User: How does this 91-residue minibinder sit on its target, a nitroreductase from Luteipulveratus?

Target: MWQKANPRNITMAQWLPYFFVVLETTGRRTGEARQVPVARGPIEGDVAWLISVHGSHANYAHNIADDPRVRLRVGRNWRAGSARLEPMDPKILAMFSPFAKFGMRMTEHDPQLVRIDLDPR

Starting design: MVKKIANEFLDKFERILEAAKGGPIPEDELLDLIVEYIFKINDEGRRNPEEYNEASNIIGILFTFYQYIANGGPEYESLKKSIKRARKLIS

Co-folded model of the target and the binder:
């Protein structure tokens, strides 16, 4: 069950915040909150960027397609927003750390960007 | 030394995976191993700054295993391919 991995996800995001954030989506089959760790990407104003290494094949990508409302945990703070997948854009990719980009080399799928328009503070 | 730690991870990961061939993938055991080694590699990169960039890259590799398993639907053959890919990238 996706939810049973959540304690590990929280641990990584809290202790390795330079590498990981937590993305919360609504499970398309269950309607329940699903939390997954994602490589940390740039946050520019109210826009956060992530890489979906497995592209549209990731379960959270399916969840976003069904319900774009998400929460993003950076360190210990949650921010709500609306997410969508976008095609890879070299300008946006250049803003990611080498860590996040290097993981893309593991996939057999086409990686995609996740754009999150964060709710205003 | 980060490469040595990374190869230890891959060897252990592969042994666990192969022992489970024909049955359900032992997701919790594999996830626990991944988290353990991400912290080990991070600690090694902090101890040895000359290895920091390599440590960061290897954490990125290990994290794709985590995402594949935690996001659901891992298949034995796909994980075997990922191990092979990771060995090539680390070597």
């Amino acid at each position: 069950m996706w939810q049973k991995a959540n304690p590990r996800n929280i641990t990584m995001a809290q202790w390795l915040p330079y590498f990981f954030v937590v993305l919360e989506t609504t499970g398309r089959r269950t309607g329940e909150a699903r939390q997954v760790p994602v490589a940390r990407g740039p946050i520019e104003g109210d826009v956060a960027w992530l890489i979906s290494v497995h592209g549209s094949h990731a379960n959270y990508a399916h969840n976003i397609a069904d319900d774009p409302r998400v929460r993003l945990r950076v360190g210990r703070n949650w921010r709500a927003g609306s997410a969508r997948l976008e095609p890879m854009d070299p300008k946006i990719l250049a803003m990611f750390s080498p860590f996040a980009k290097f993981g893309m080399r593991m996939t057999e799928h086409d990686p995609q960007l996740v754009r999150i328009d964060l709710d205003p503070r | 030394m980060v490469k040595k730690i990374a190869n230890e991870f891959l060897d252990k990961f592969e042994r666990i995976l192969e022992a489970a061939k024909g049955g359900p993938i032992p997701e919790d055991e594999l996830l626990d191993l991944i988290v353990e080694y991400i912290f080990k590699i991070n600690d090694e990169g902090r101890r040895n700054p000359e290895e920091y960039n390599e440590a960061s890259n290897i954490i990125g590799i290990l994290f794709t295993f985590y995402q594949y398993i935690a996001n659901g639907g891992p298949e034995y053959e796909s994980l075997k391919k990922s191990i092979k890919r990771a060995r090539k990238l680390i070597s």

Expert: It uses helices 2, 3 and 4. On helix 2, Asp28 and Asp32 form salt bridges with the target's Arg8. Helix 3 covers a largely hydrophobic surface including the target's Phe19, Phe20, Phe102 and Met106, while helix 4 meets the target's Arg105 and Met106. All structures and binding effects here are computed, not measured.

User: What happens with the binder mutations Ile61 to Trp and Asn71 to Leu?

Expert: The pair ranks lower, so the start remains the parent sequence. On helix 3, Ile61 rests against the target's Phe102 and Met106, while Asn71 touches the target's Trp2 and hydrogen-bonds through its backbone to the target's Asn59. The variant cannot be placed reliably, and neither mutation can be singled out.

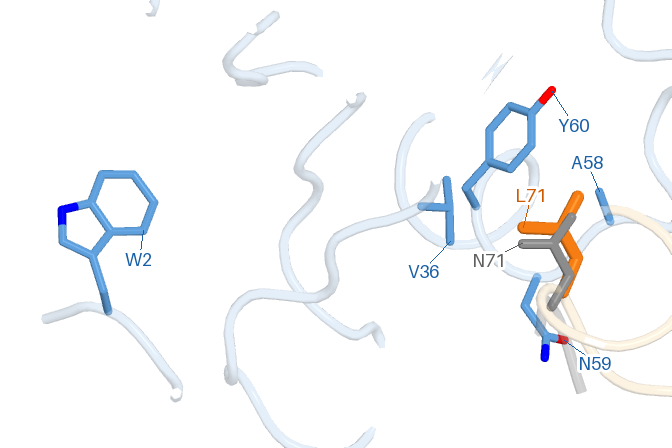
Asn71 to Leu, with the old side chain gray, the new one orange, and target residues including Trp2 and Asn59 blue. Throughout, dashed lines are the polar contacts of just the one model drawn; the description keeps to bonds found in a majority of the models.

User: What about Ile59 to Trp with Phe63 to Tyr?

Expert: This also ranks lower. Along helix 3, Ile59 meets the target's Phe19 and Phe99, and Phe63 the target's Phe20 and Pro37 through Ala39. Extra bulk may fit poorly, though the new arrangement is uncertain.

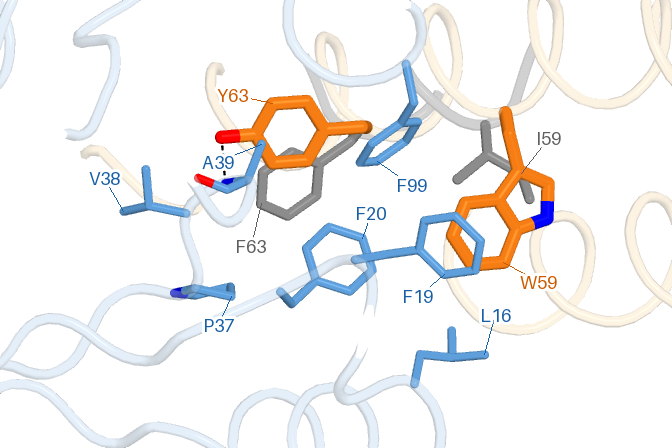
Ile59 to Trp and Phe63 to Tyr near the target's Phe19, Phe20, Pro37 and Phe99.

User: And Ala70 to Ser?

Expert: The ranking is essentially unchanged, and the parent sequence stays. Ala70, on helix 3, only grazes the target's Trp2, and serine finds no lasting partner.

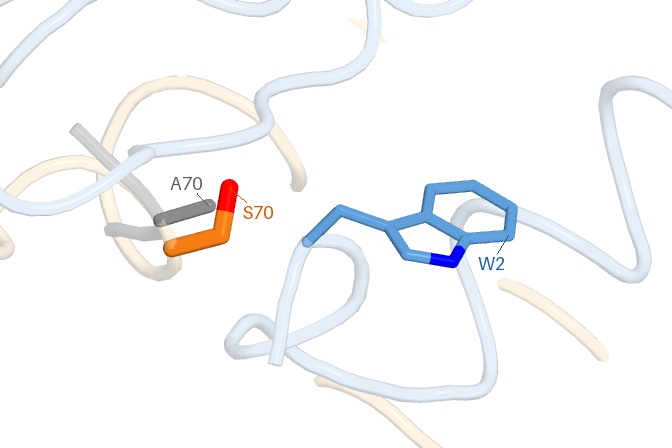
Ala70 to Ser beside the target's Trp2.

User: How does Tyr66 to Arg fare?

Expert: It ranks lower. This helix 3 tyrosine lies against the target's Arg8, Met12 and Pro37 and hydrogen-bonds to its Asn9. No dependable placement emerges, but losing the ring and putting positive charge near the target's Arg8 could both hurt.

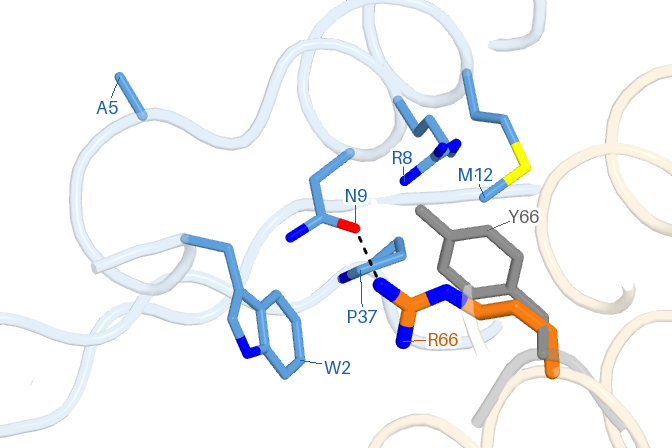
Tyr66 to Arg among the target's Arg8, Asn9, Met12 and Pro37.

User: What do Phe65 to Met and Lys81 to Arg do?

Expert: Together they rank higher, and both enter the parent sequence. Met65, on helix 3, keeps phenylalanine's contact with the target's Met106. On helix 4, Lys81 hardly reaches the target's Glu108, whereas arginine forms a salt bridge with it. The binder's Thr64 also trades packing against the target's Gly103 for a hydrogen bond to that residue's backbone. Arginine's reach plausibly helps, but this step does not separate the mutations.

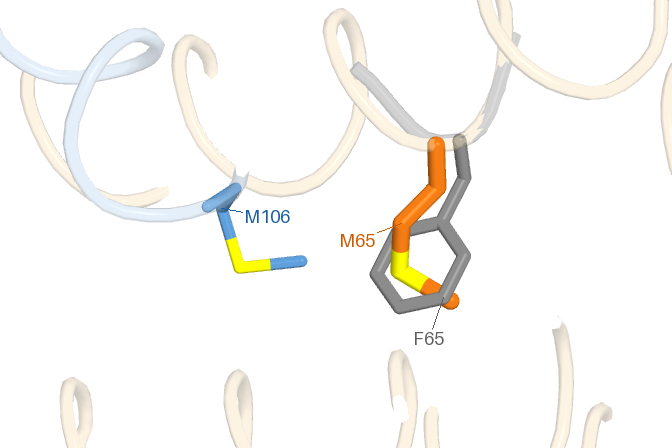
Phe65 to Met next to the target's Met106.

User: And Ile61 to Phe alone?

Expert: That ranks far lower. Isoleucine fits against the target's Phe102 and Met106, but with phenylalanine the complex has no trustworthy arrangement. The site probably suits a branched aliphatic side chain better than a broad, rigid ring.

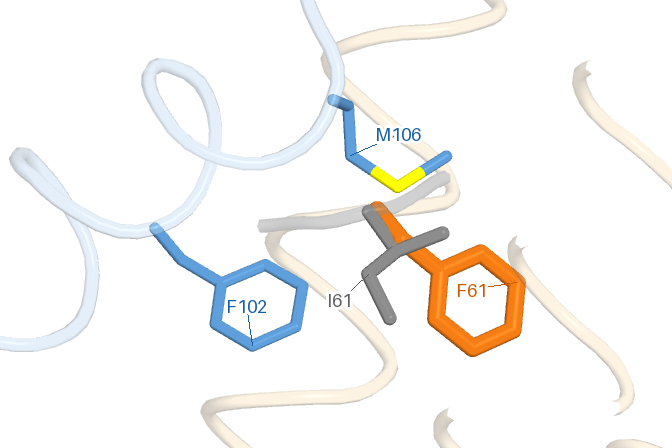
Ile61 to Phe by the target's Phe102 and Met106.

User: What about Val35 to Trp with Thr64 to Gln?

Expert: The combination ranks lower. On helix 2, position 35 shifts from the target's Arg8 and Met12 to its Met12 and Leu16. On helix 3, Gln64 touches the target's Val53, Gly103 and Met106 but lacks threonine's hydrogen bonds to the target's His54 and Gly103. The binder's Phe39 and Tyr68 also lose the target's Trp15 and His54, respectively, suggesting that added bulk disturbs the fit.

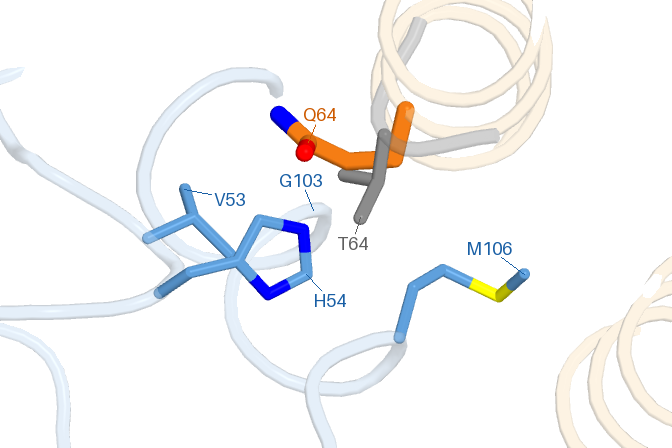
Thr64 to Gln amid the target's Val53, His54, Gly103 and Met106.

User: How about Asn42 to Leu and Ile61 to Tyr?

Expert: They rank far lower. Asn42, on helix 2, only brushes the target's Leu16 and Phe19, while Ile61 sits against the target's Phe102 and Met106. The new contacts are uncertain, but the result fits position 61 disfavoring rings.

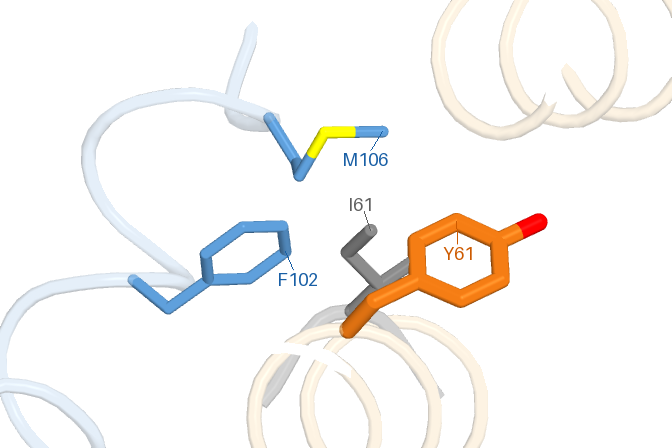
Ile61 to Tyr with the target's Phe102 and Met106.

User: And Ile59 to Trp with Thr64 to Lys?

Expert: This step ranks far lower too. It alters both the isoleucine facing the target's Phe19 and Phe99 and the threonine bonded to the target's His54 and Gly103. Crowding or a buried charge might be responsible, though no reliable structure shows it.

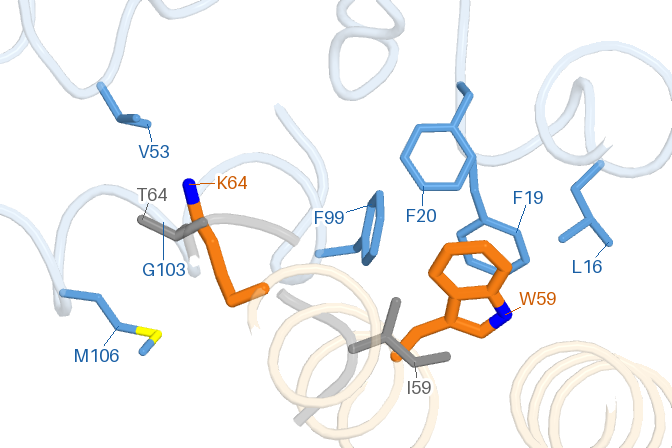
Ile59 to Trp and Thr64 to Lys near the target's Phe19, Phe99, Gly103 and Met106.

User: What comes of Thr64 to Ala and Asn71 to Glu?

Expert: The design ranks far higher and becomes the parent sequence. Ala64 gives up the bond to the target's Gly103 but keeps its backbone bond to the target's His54 and its contact with the target's Met106. Glu71 retains asparagine's contacts with the target's Asn59 and Tyr60, adds hydrogen bonds to their backbone, and reaches the target's Val36 and Ala58. A carboxylate accepts hydrogen bonds well from backbone amides, and alanine may ease a tight spot, so either could contribute.

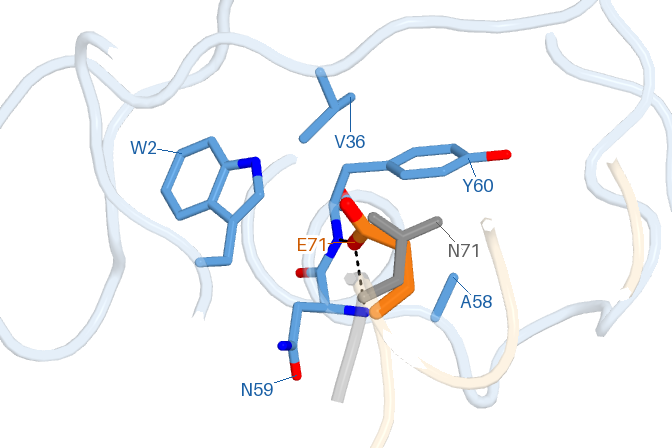
Asn71 to Glu beside the target's Val36, Ala58, Asn59 and Tyr60.

User: What about Glu27 to Leu and Ala64 to Leu?

Expert: These rank far lower. Position 27, on helix 2, makes no stable contact either way. Leu64 adds contact with the target's Val53 and Gly103 but loses the bond to its His54, and the binder's Phe63, Met65 and Tyr68 each lose packing. Crowding at 64 is the likelier cause, although it is not isolated.

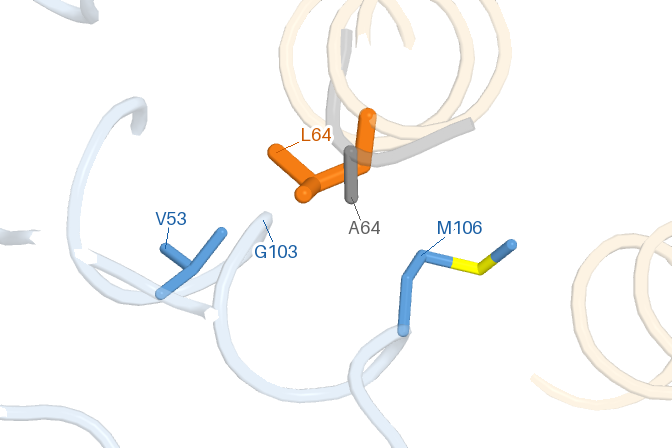
Ala64 to Leu among the target's Val53, Gly103 and Met106.

User: And Tyr52 to Trp with Ser82 to Lys?

Expert: The result ranks lower. Both positions go from glancing contact to real packing: Trp52, on helix 3, against the target's Tyr18 and Phe19, and Lys82, on helix 4, against the target's Met106. However, the binder's Phe63 and Tyr68 lose the target's Met12 and His54, respectively, and Glu71 loses a backbone bond to the target's Asn59. Those losses may outweigh the gains.

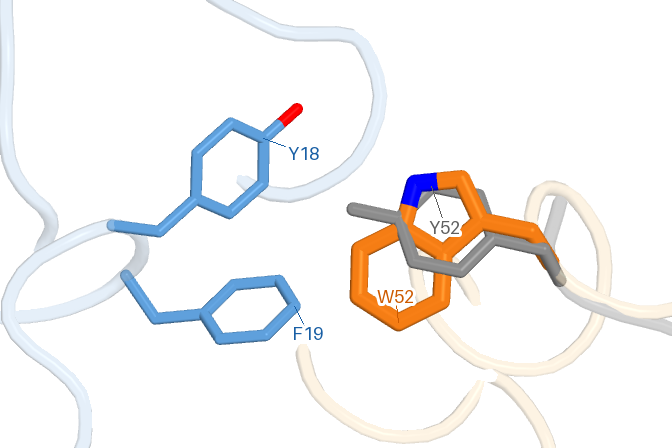
Tyr52 to Trp by the target's Tyr18 and Phe19.

User: What if Tyr52 to Trp comes with Phe63 to Ala?

Expert: That pairing ranks higher, and both are carried forward. Trp52 again covers the target's Tyr18 and Phe19. Ala63 keeps the target's Phe20 but releases its Met12 and Pro37 through Ala39. The binder's Ser56 now meets the target's Phe19, and Ile59 swaps the target's Phe99 for its Phe20. A smaller residue at 63 may let helix 3 settle differently, but neither mutation appears alone.

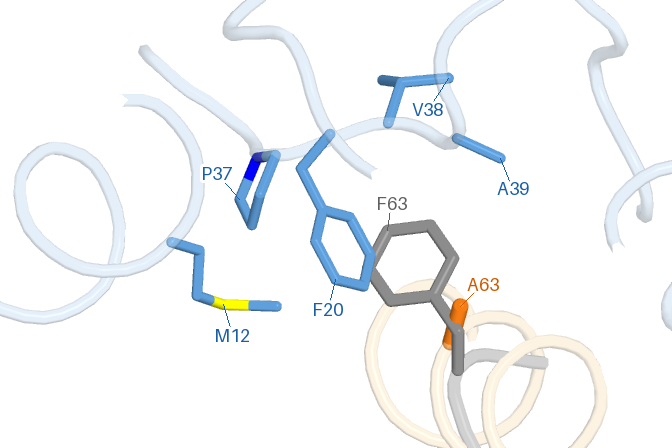
Phe63 to Ala near the target's Met12, Phe20 and Pro37.

User: How do Tyr68 to Arg and Leu89 to Tyr compare?

Expert: They rank lower than the parent sequence. Arg68, on helix 3, keeps tyrosine's contact with the target's His54, adding a hydrogen bond there and a salt bridge to the target's Glu108. On helix 4, Tyr89 holds the target's Phe102 and Arg105 but loses its Met106, which may cost more than the polar contacts return.

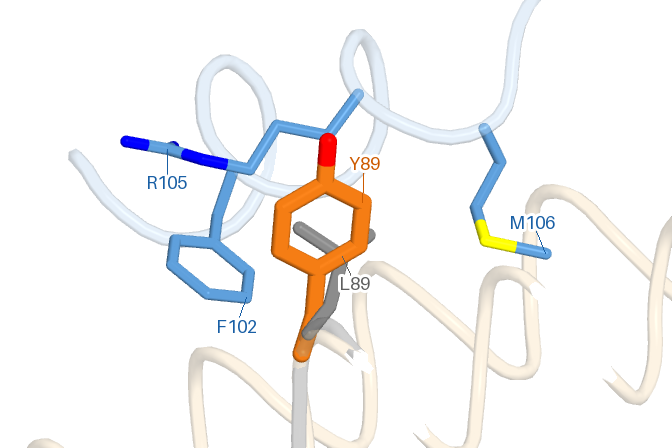
Leu89 to Tyr with the target's Phe102, Arg105 and Met106.

User: And Leu89 to Val by itself?

Expert: Valine ranks lower as well. It likewise loses the target's Met106, although the binder's Ala64 and Tyr68 gain contacts. Leucine's length and shape seem to suit this patch better than a shorter branch or a ring.

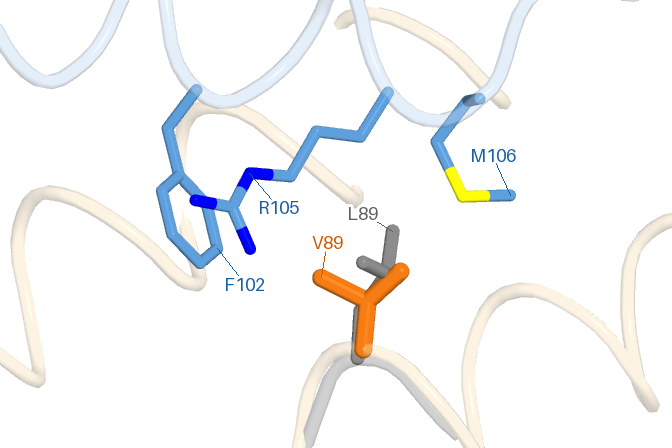
Leu89 to Val beside the target's Phe102, Arg105 and Met106.

User: What about Ser56 to Ala and Arg85 to Ile?

Expert: This variant ranks far lower. Position 56, on helix 3, still touches the target's Phe19. Ile85, on helix 4, keeps the target's Met106 but cannot make arginine's hydrogen bond to the backbone of the target's Arg105. The binder's Tyr66 gains a bond to the target's Asn9, yet Glu71 loses the target's Val36 and its side-chain bonds to the target's Asn59 and Tyr60. The lost bonds may explain the drop.

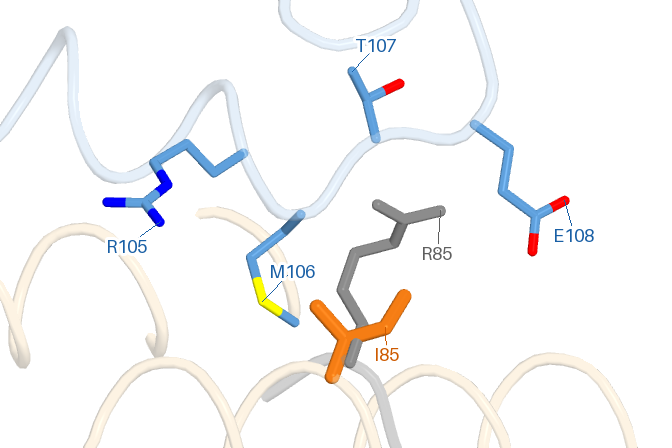
Arg85 to Ile alongside the target's Arg105 through Glu108.

User: And Gly72 to Val?

Expert: It ranks higher and joins the parent sequence. Glycine, on helix 3, has no persistent contact, while valine rests against the target's His54 and His57, probably filling unused space. The binder's Gln67 also gains a hydrogen bond to the backbone of the target's Pro37, and Tyr68 bonds through its own backbone to the target's His54.

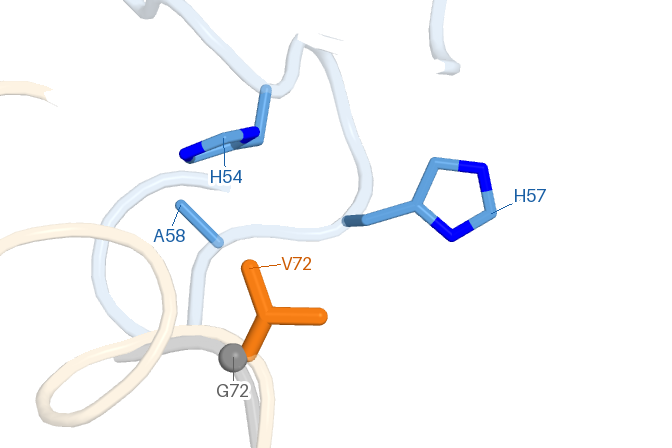
Gly72 to Val near the target's His54, His57 and Ala58.

User: Which design is best overall?

Expert: The one carrying Tyr52 to Trp, Phe63 to Ala, Thr64 to Ala, Phe65 to Met, Asn71 to Glu, Gly72 to Val and Lys81 to Arg. It ranks far higher than the start, with a confidently predicted interface.

Final design: MVKKIANEFLDKFERILEAAKGGPIPEDELLDLIVEYIFKINDEGRRNPEEWNEASNIIGILAAMYQYIAEVGPEYESLKRSIKRARKLIS

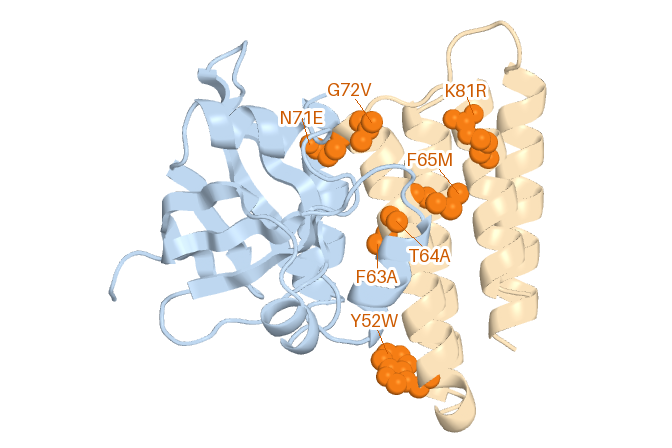
The whole final complex, with the target pale blue, the binder pale orange, and side chains that differ from the start as orange spheres.

User: What does this target want from a binder?

Expert: The predictions favor nonaromatic hydrophobic side chains around the target's Phe102 and Met106, especially the binder's Ile61 and Leu89, plus Val72 against the target's His54 and His57. Single mutations support those choices.

Paired mutations suggest small binder residues at 63 and 64, Met65 on the target's Met106, Trp52 over the target's Tyr18 and Phe19, and Glu71 bonding to the target's backbone at Asn59 and Tyr60. They also favor arginines at 81 and 85, by the target's Glu108 and Met106. The binder's Asp28, Asp32 and Tyr66 surround the target's Arg8, though the aspartates are never varied.

The predictions disfavor rings at 61 and arginine at 66, and variants with tryptophan at 59 or long side chains at 64 consistently rank lower. New contacts often fail to help when existing ones are lost with them.